Side-chain preferences of a minibinder against a DUF2787 domain-containing protein

The site on this DUF2787 domain-containing protein from Gammaproteobacteria combines an aspartate-rich loop, a glycine-containing strand and a helical surface bearing aliphatic and aromatic side chains. A binder has to cover the nonpolar surface while satisfying the charges and backbone groups beside it. Structures and binding outcomes alike are computed here, not measured.

The target sequence is: MKLTFDRSQCFVVPDALLSILNSTLAELTPPDTNSDTIILNFRDPDYSADDGGFHPVEIRLVKPHEFWQFAYITDFSFQGLPYPELVVDIDVCFIGEQVYSIYGGWLDKTSGEELKELFLTNFISYVEMEVFKVEVTFH

The starting minibinder, of 67 residues, is: RDRSVIFLRSPRTGWLHAVIVPRGDPDAVEAARSLLRRFGGLFPNFSFRPGSPFERRARRAFARALA

The predicted pose of the binder on its target:
């Protein structure tokens, strides 16, 4: 399938990310013609709480009308001791028009934009390095 | 080629974070350092424990990928 994205959302995403999503979805067909939600999970199988690695990323896309929109782009990391849990680390929340950081909470606009830009630039690089296995879910 | 990796130590956790920046862009490097100082250990999609068996492999993987 090929997605046409809404270009007017509150956060600008790099064109490279849109290309990655379309390349990932190119050979897939939704099981239901009325599917209006796509969830992409990018996972490094070697990521561990003990040694680290590439953090998992989840992207949720929604289609309320004619164009696909981002709902969120979320990074997860292991946190806590002695029993680490995988938790939200960075959340680029398009619906709330805010960026979340586990250490800073919901950020002011300037800091949020800075973190979002760094996060997405690095995520795109890691996808290009082919470090992730990708799982796609339709709803 | 057009990107490089820097390793920034989180003051909160002591873990290293790999940050990919445009090659030869000191403003991007300073922006990353500023964010790390402000958020104390956040960032980005990759982190590892210094001195772990993983560290050498991680540094080599980035060097190979971004060469």
């Amino acid at each position: 399938m090929k997605l046409t994205f809404d270009r007017s959302q509150c956060f600008v995403v790099p064109d490279a990310l849109l290309s990655i999503l379309n390349s990932t979805l190119a050979e897939l067909t939704p099981p239901d013609t009325n599917s209006d939600t796509i969830i992409l999970n990018f996972r490094d199988p070697d990521y561990s709480a003990d040694d680290g690695g590439f953090h998992p990323v989840e992207i949720r896309l929604v289609k309320p009308h004619e164009f696909w929109q981002f709902a969120y782009i979320t990074d997860f990391s292991f946190q806590g001791l002695p029993y680490p849990e995988l938790v939200v680390d960075i959340d680029v929340c398009f619906i709330g028009e805010q960026v979340y950081s586990i250490y800073g909470g919901w950020l002011d606009k300037t800091s949020g934009e800075e973190l979002k830009e760094l996060f997405l630039t690095n995520f795109i690089s890691y996808v290009e390095m082919e470090v992730f296995k990708v799982e796609v879910t339709f709803h | 080629r057009d990107r490089s990796v820097i390793f920034l130590r989180s003051p909160r956790t002591g873990w290293l974070h790999a940050v990919i920046v445009p090659r030869g862009d000191p403003d991007a490097v300073e922006a990353a350092r500023s964010l790390l100082r402000r958020f104390g250990g956040l960032f980005p999609n990759f982190s590892f424990r210094p001195g772990s068996p993983f560290e050498r492999r991680a540094r080599r993987a980035f060097a190979r990928a971004l060469a």

All mutations are in the binder, and each variant is compared with the parent sequence, meaning the best design up to that point.

The Phe54→Ala + Ala65→Gly variant is predicted to bind more tightly than the starting sequence. In the binder's second helix, residue 54 keeps its contact with target Asp51 but leaves Gly53, and residue 65 now only grazes target Met129. Binder Arg49 gains contact with target Asp51, and binder Arg57 forms a salt bridge with target Asp44. Removing the ring may let these arginines approach the acidic loop, although neither mutation is isolated. Both are carried forward.

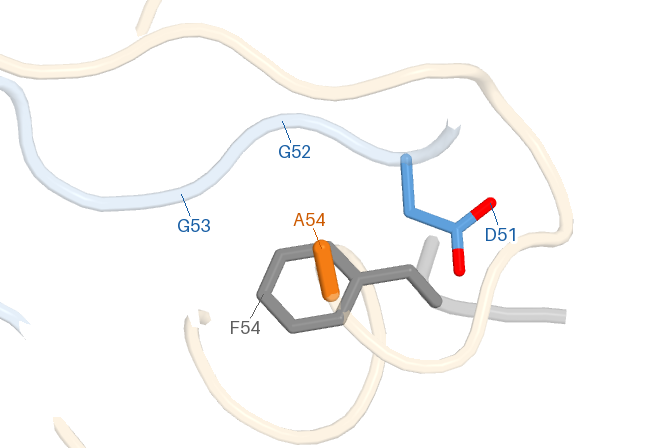
Phe54→Ala beside target Asp51, Gly52 and Gly53, with the old side chain gray, the new one orange and target residues blue. In every panel, a dashed line is a polar contact in that particular model; the text goes by what most predictions agree on, which may be fewer bonds.

The sequence containing Phe43→Leu + Leu66→Glu is modelled to bind more loosely. Binder loop residue 43 adds a faint contact with target Leu118 to one with His55, while residue 66 has no lasting contact in either form. These contacts do not explain the loss.

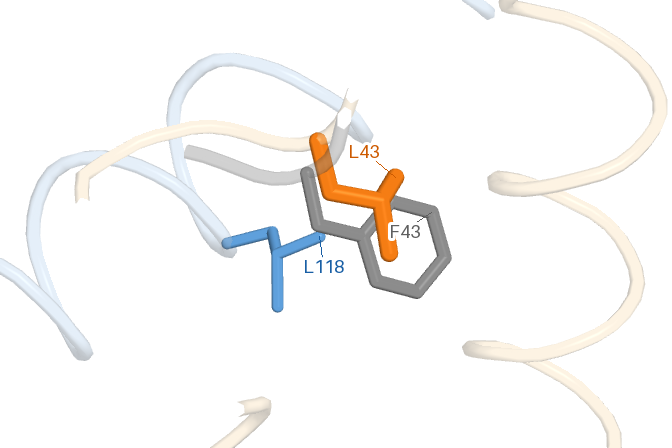
Phe43→Leu beside target Leu118.

Ile20→His + Ser52→Lys yields a far looser predicted binder. In the parent sequence, strand residue Ile20 lies against target Ser125 and Tyr126 and makes a backbone hydrogen bond to Asn122, while binder Ser52 touches target Asp51. The variant cannot be placed reliably on the target, so its contacts are unknown. A polar ring may fit poorly where isoleucine sat, but either mutation could be responsible.

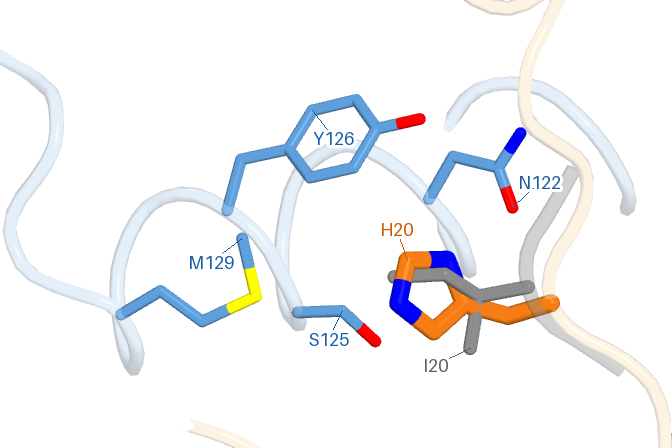
Ile20→His beside target Asn122, Ser125, Tyr126 and Met129.

With Leu42→Phe + Asn45→Glu, predicted binding stays about level. In this binder loop, residue 42 still touches target Tyr103. Residue 45 trades a hydrogen bond to target Asp75 for a like-charge approach, yet keeps its backbone pairing with target His55, which may explain the tolerance. The parent sequence is retained.

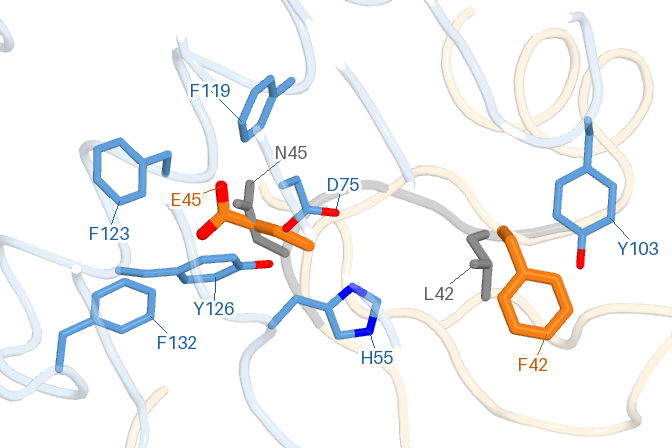
Asn45→Glu and Leu42→Phe beside target His55, Asp75, Tyr103 and Tyr126.

Phe39→Leu + Phe46→Ser is strongly favorable for predicted binding. In the binder's first helix, residue 39 exchanges target Gly104 for Leu115 and keeps Leu107. On its third strand, Ser46 still meets target Phe54 and Tyr126 and adds a hydrogen bond to the tyrosine. Binder Ala18 and Ile20 gain contacts with target Asn122, though binder Arg38 loses its hydrogen bond to target Ser111. Together, the smaller side chains may let the surfaces settle closer. Both are carried forward.

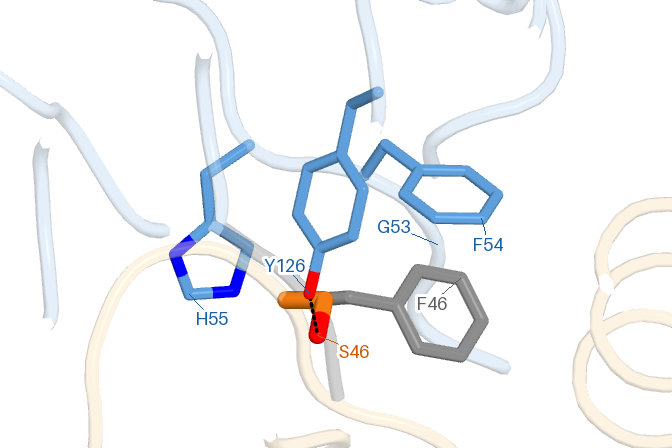
Phe46→Ser beside target Gly53, Phe54, His55 and Tyr126.

The Ala18→Tyr + Ala54→Tyr variant is expected to bind far less tightly. The backbone hydrogen bond of binder strand residue 18 shifts from target Asn122 to Tyr126. Binder Tyr54 reaches target Asp44 and Asp46, both of which binder Arg57 loses. The ring may displace a useful charge pair, although added bulk at position 18 could also contribute.

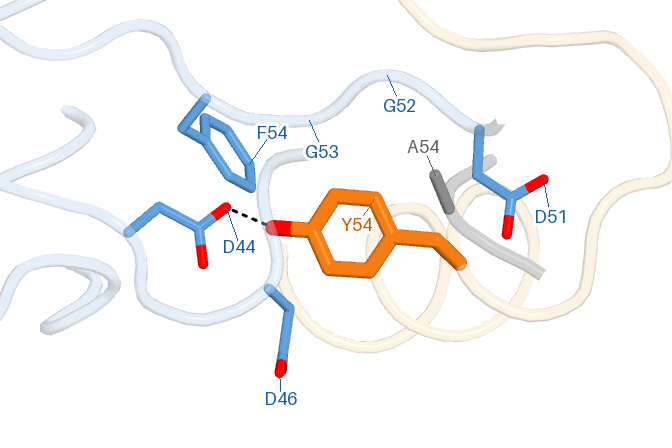
Ala54→Tyr beside target Asp44, Asp46, Asp51 and Phe54.

The sequence containing Leu42→Ala + Asn45→Val binds with about unchanged computed tightness and is not adopted. Alanine still touches target Tyr103, and valine preserves the backbone pairing with target His55 and the packing against Phe119 and Tyr126. Neither original side chain appears essential.

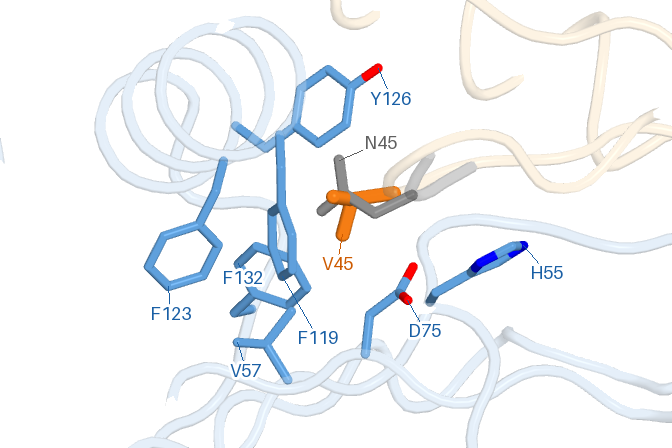
Asn45→Val beside target His55, Asp75, Phe119 and Tyr126.

Phe43→Leu, applied alone to this parent sequence, yields a tighter predicted binder and is carried forward. The phenylalanine rests on target Leu118, whereas leucine only brushes Ile90 and Leu118, and binder Arg3 loses its bonds to target Ser125 and Glu128. The contacts do not account for the gain. The earlier loss with this mutation may reflect either the accompanying Leu66→Glu or the different parent sequence.

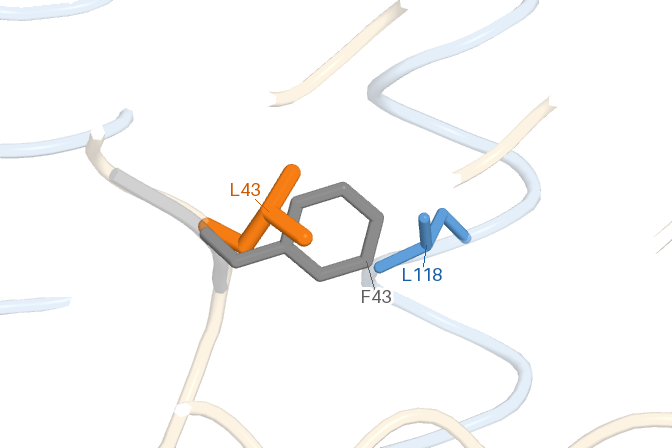
Phe43→Leu beside target Leu118.

For Leu36→Phe, predicted binding moves in neither direction, and the parent sequence stays. Neither side chain at this first-helix position engages the target steadily. Binder Arg3 regains its bonds to target Ser125 and Glu128 without evident benefit.

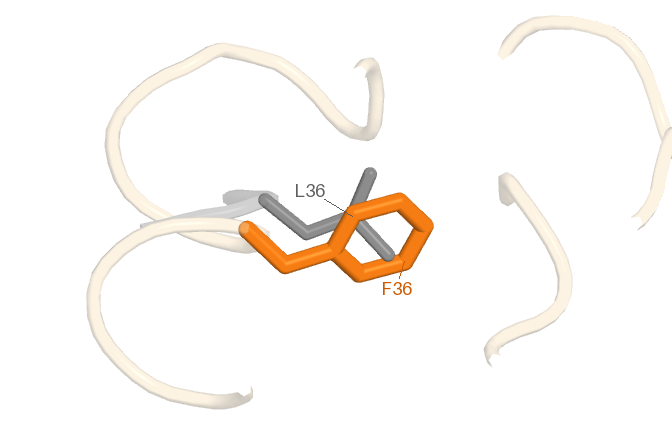
Leu36→Phe, with no target residue close enough to be drawn.

Leu42→Asp + Gly65→Ala is favorable for modelled binding, and both mutations are carried forward. Restoring binder Ala65 returns a methyl group to target Met129, and alanine generally supports a helix better than glycine. Binder Asp42 keeps target Tyr103 but loses Ile90 and sits near the like charge of Asp89. The alanine is easier to rationalize, but their contributions are not separated.

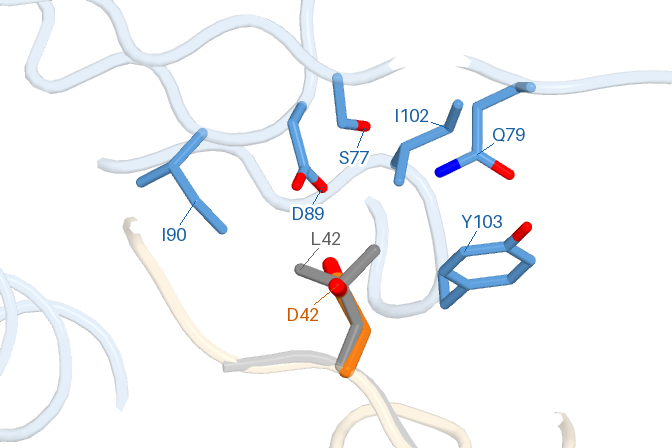
Leu42→Asp beside target Asp89, Ile90 and Tyr103.

The Asn45→Ser + Ser46→Gln variant is predicted to bind less tightly. Binder Ser45 hydrogen-bonds to target Asp75 but gives up packing against Phe119 and Tyr126. Binder Gln46 keeps the contacts of the serine it replaces, yet binder Ala18 loses its backbone hydrogen bonds to target Asn122 and Tyr126. Reduced packing at 45 or crowding at 46 could underlie the decline.

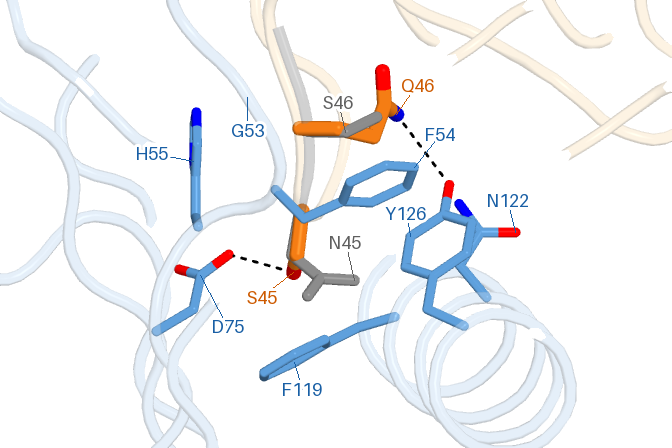
Asn45→Ser and Ser46→Gln beside target Phe54, His55, Asp75 and Tyr126.

The sequence containing Phe48→Leu + Ala61→Ile is modelled to bind about as tightly as the parent sequence, which is retained. Binder strand residue 48 loses target Phe54, while Ile61 in the second helix reaches target Phe54, Met129 and Val131. The new nonpolar packing may offset what is lost.

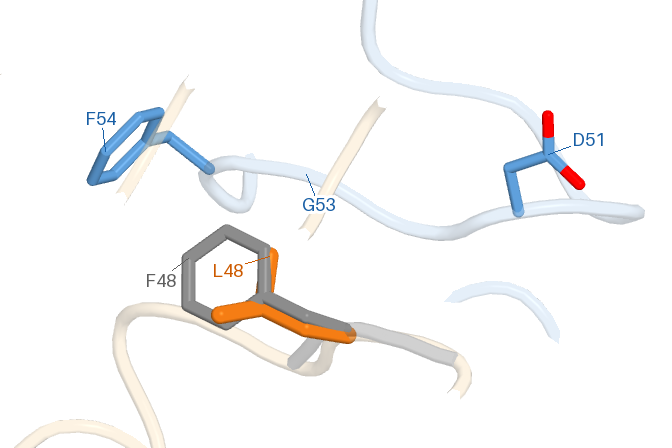
Phe48→Leu beside target Asp51, Gly53 and Phe54.

Asn45→Leu + Ala65→Tyr yields a binder of roughly equivalent predicted affinity and is not adopted. Leucine maintains the backbone pairing with target His55, and tyrosine adds hydrogen bonds to target Ser125 and Glu128 while still touching Met129. Binder Ala18 and Ile20 lose contacts with target Asn122, possibly cancelling those gains.

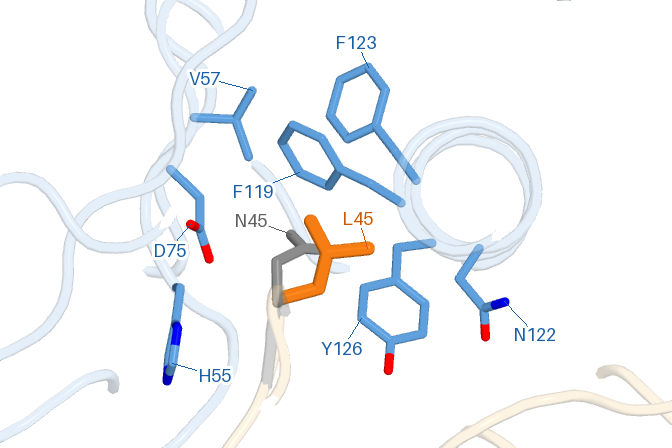
Asn45→Leu beside target His55, Asp75, Phe119 and Tyr126.

With Ala54→Tyr + Phe62→Pro, predicted binding falls sharply. Binder Phe62 covers target Phe54, Tyr126 and Met129, whereas proline scarcely reaches the methionine and probably distorts the second helix. Binder Tyr54 again takes over the contact of binder Arg57 with target Asp46, so both mutations are suspect.

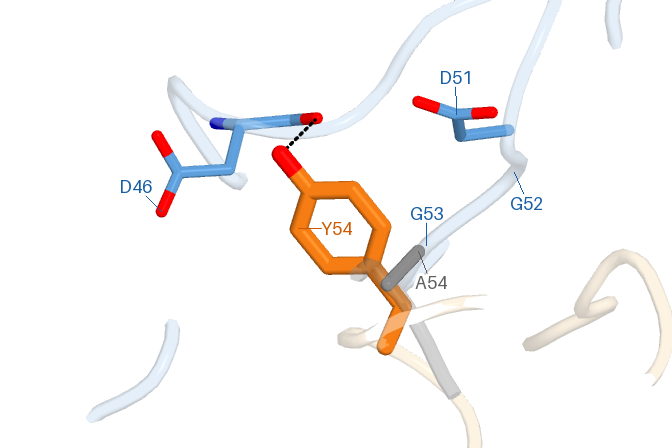
Ala54→Tyr beside target Asp46, Asp51, Gly52 and Gly53.

Phe48→Lys + Phe62→Leu is strongly unfavorable for computed binding. Both original rings lie against target Phe54, and neither replacement does. Lysine only skims target Asp51 and Gly53, and leucine retains only target Met129. Uncovering the target's aromatic patch is a plausible cause.

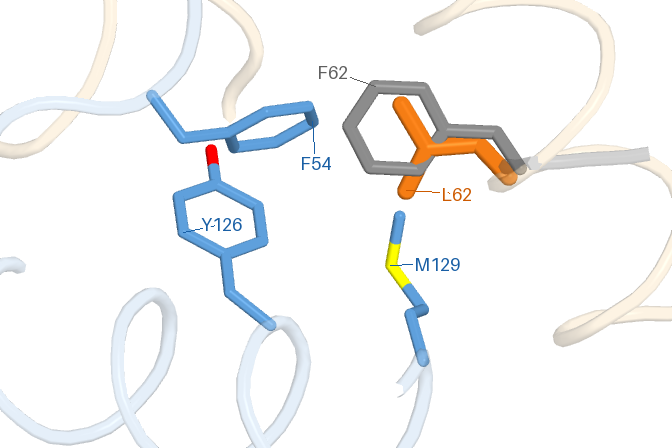
Phe62→Leu beside target Phe54, Tyr126 and Met129.

Taken alone, the Leu16→Phe variant is expected to bind about as tightly as the parent sequence, which stays in place. This second-strand position has no persistent target contact with either side chain.

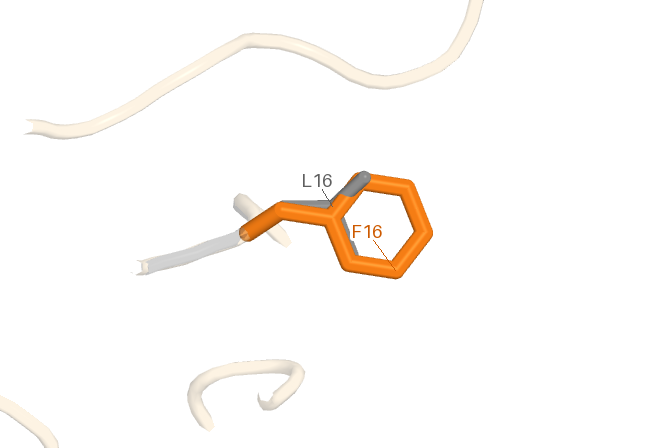
Leu16→Phe, with no target residue near enough to be shown.

The sequence containing Arg3→Leu + Trp15→Tyr has essentially unchanged predicted affinity and is not adopted. Binder residue 3 remains at the margin of the interface. On the second strand, tyrosine gives up the tryptophan's contacts with target Asp51 and Gly52 but hydrogen-bonds to the backbone of Asp50, perhaps an even exchange.

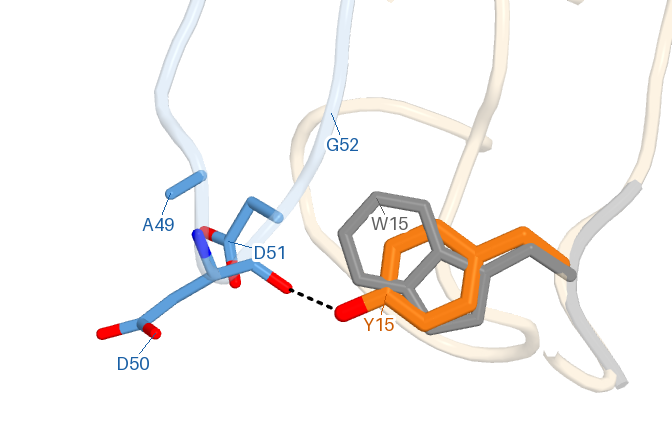
Trp15→Tyr beside target Ala49, Asp50, Asp51 and Gly52.

Leu43→Tyr yields a looser predicted binder. Both side chains touch target Leu118, but binder Val19 now loses that residue, and binder Ile20 loses its packing against target Thr121 and Asn122. Since phenylalanine also ranks below leucine here, an aromatic ring may hinder the seating of the binder on this target helix.

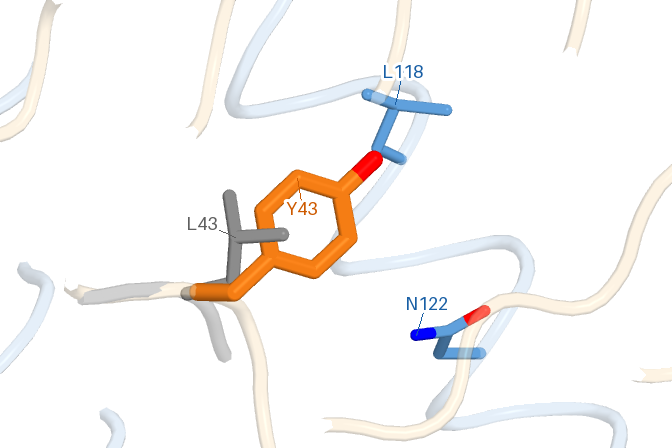
Leu43→Tyr beside target Leu118 and Asn122.

For Ile6→Val + Arg12→Glu, predicted binding shows no clear shift, and the parent sequence is retained. Binder residue 6, on the first strand, has no steady target contact before or after. Binder loop residue 12 loses its hydrogen bond and packing with target Tyr103, which suggests that these contribute little.

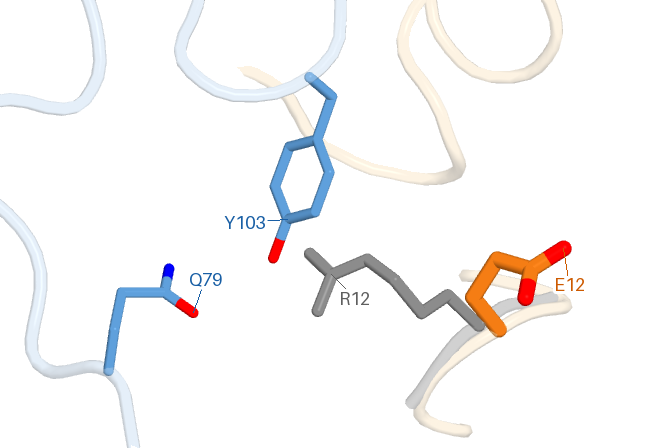
Arg12→Glu beside target Gln79 and Tyr103.

The best design overall carries Phe39→Leu + Leu42→Asp + Phe43→Leu + Phe46→Ser + Phe54→Ala, with position 65 returned to alanine. Its interface is modelled with confidence, and it is predicted to bind far more tightly than the start.

Its sequence is: RDRSVIFLRSPRTGWLHAVIVPRGDPDAVEAARSLLRRLGGDLPNSSFRPGSPAERRARRAFARALA

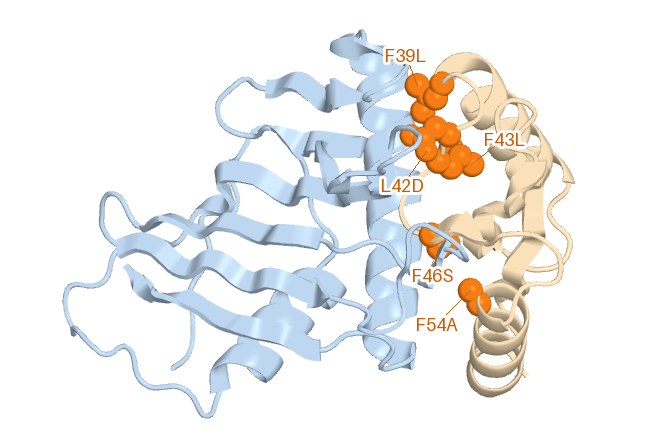
The final complex, with the target pale blue, the binder pale orange and side chains that differ from the start as orange spheres.

The predictions favor a binder that pairs its backbone at positions 45, 47 and 49 with target His55, Gly53 and Asp51 and covers the adjacent nonpolar surface. Binder Phe48 and Phe62 cover the patch around target Phe54, while aliphatic residues at binder positions 19, 20, 35, 39 and 43 line the target helix running through Leu115, Leu118 and Asn122. Leucine is preferred to phenylalanine or tyrosine at 43, the only preference isolated by single mutations. Paired mutations point to leucine at 39, a small hydrogen-bonding residue at 46, and a small residue at 54 that leaves binder Arg57 free to meet target Asp44 and Asp46.

Binder positions 42 and 45 accept varied side chains, and 3, 6, 12, 15, 16 and 36 tolerate the substitutions tried. The predictions argue against aromatic residues at 43 and, with the uncertainty of paired changes, against tyrosine at 18 or 54, histidine at 20, proline at 62 and removing the rings at 48 and 62 together.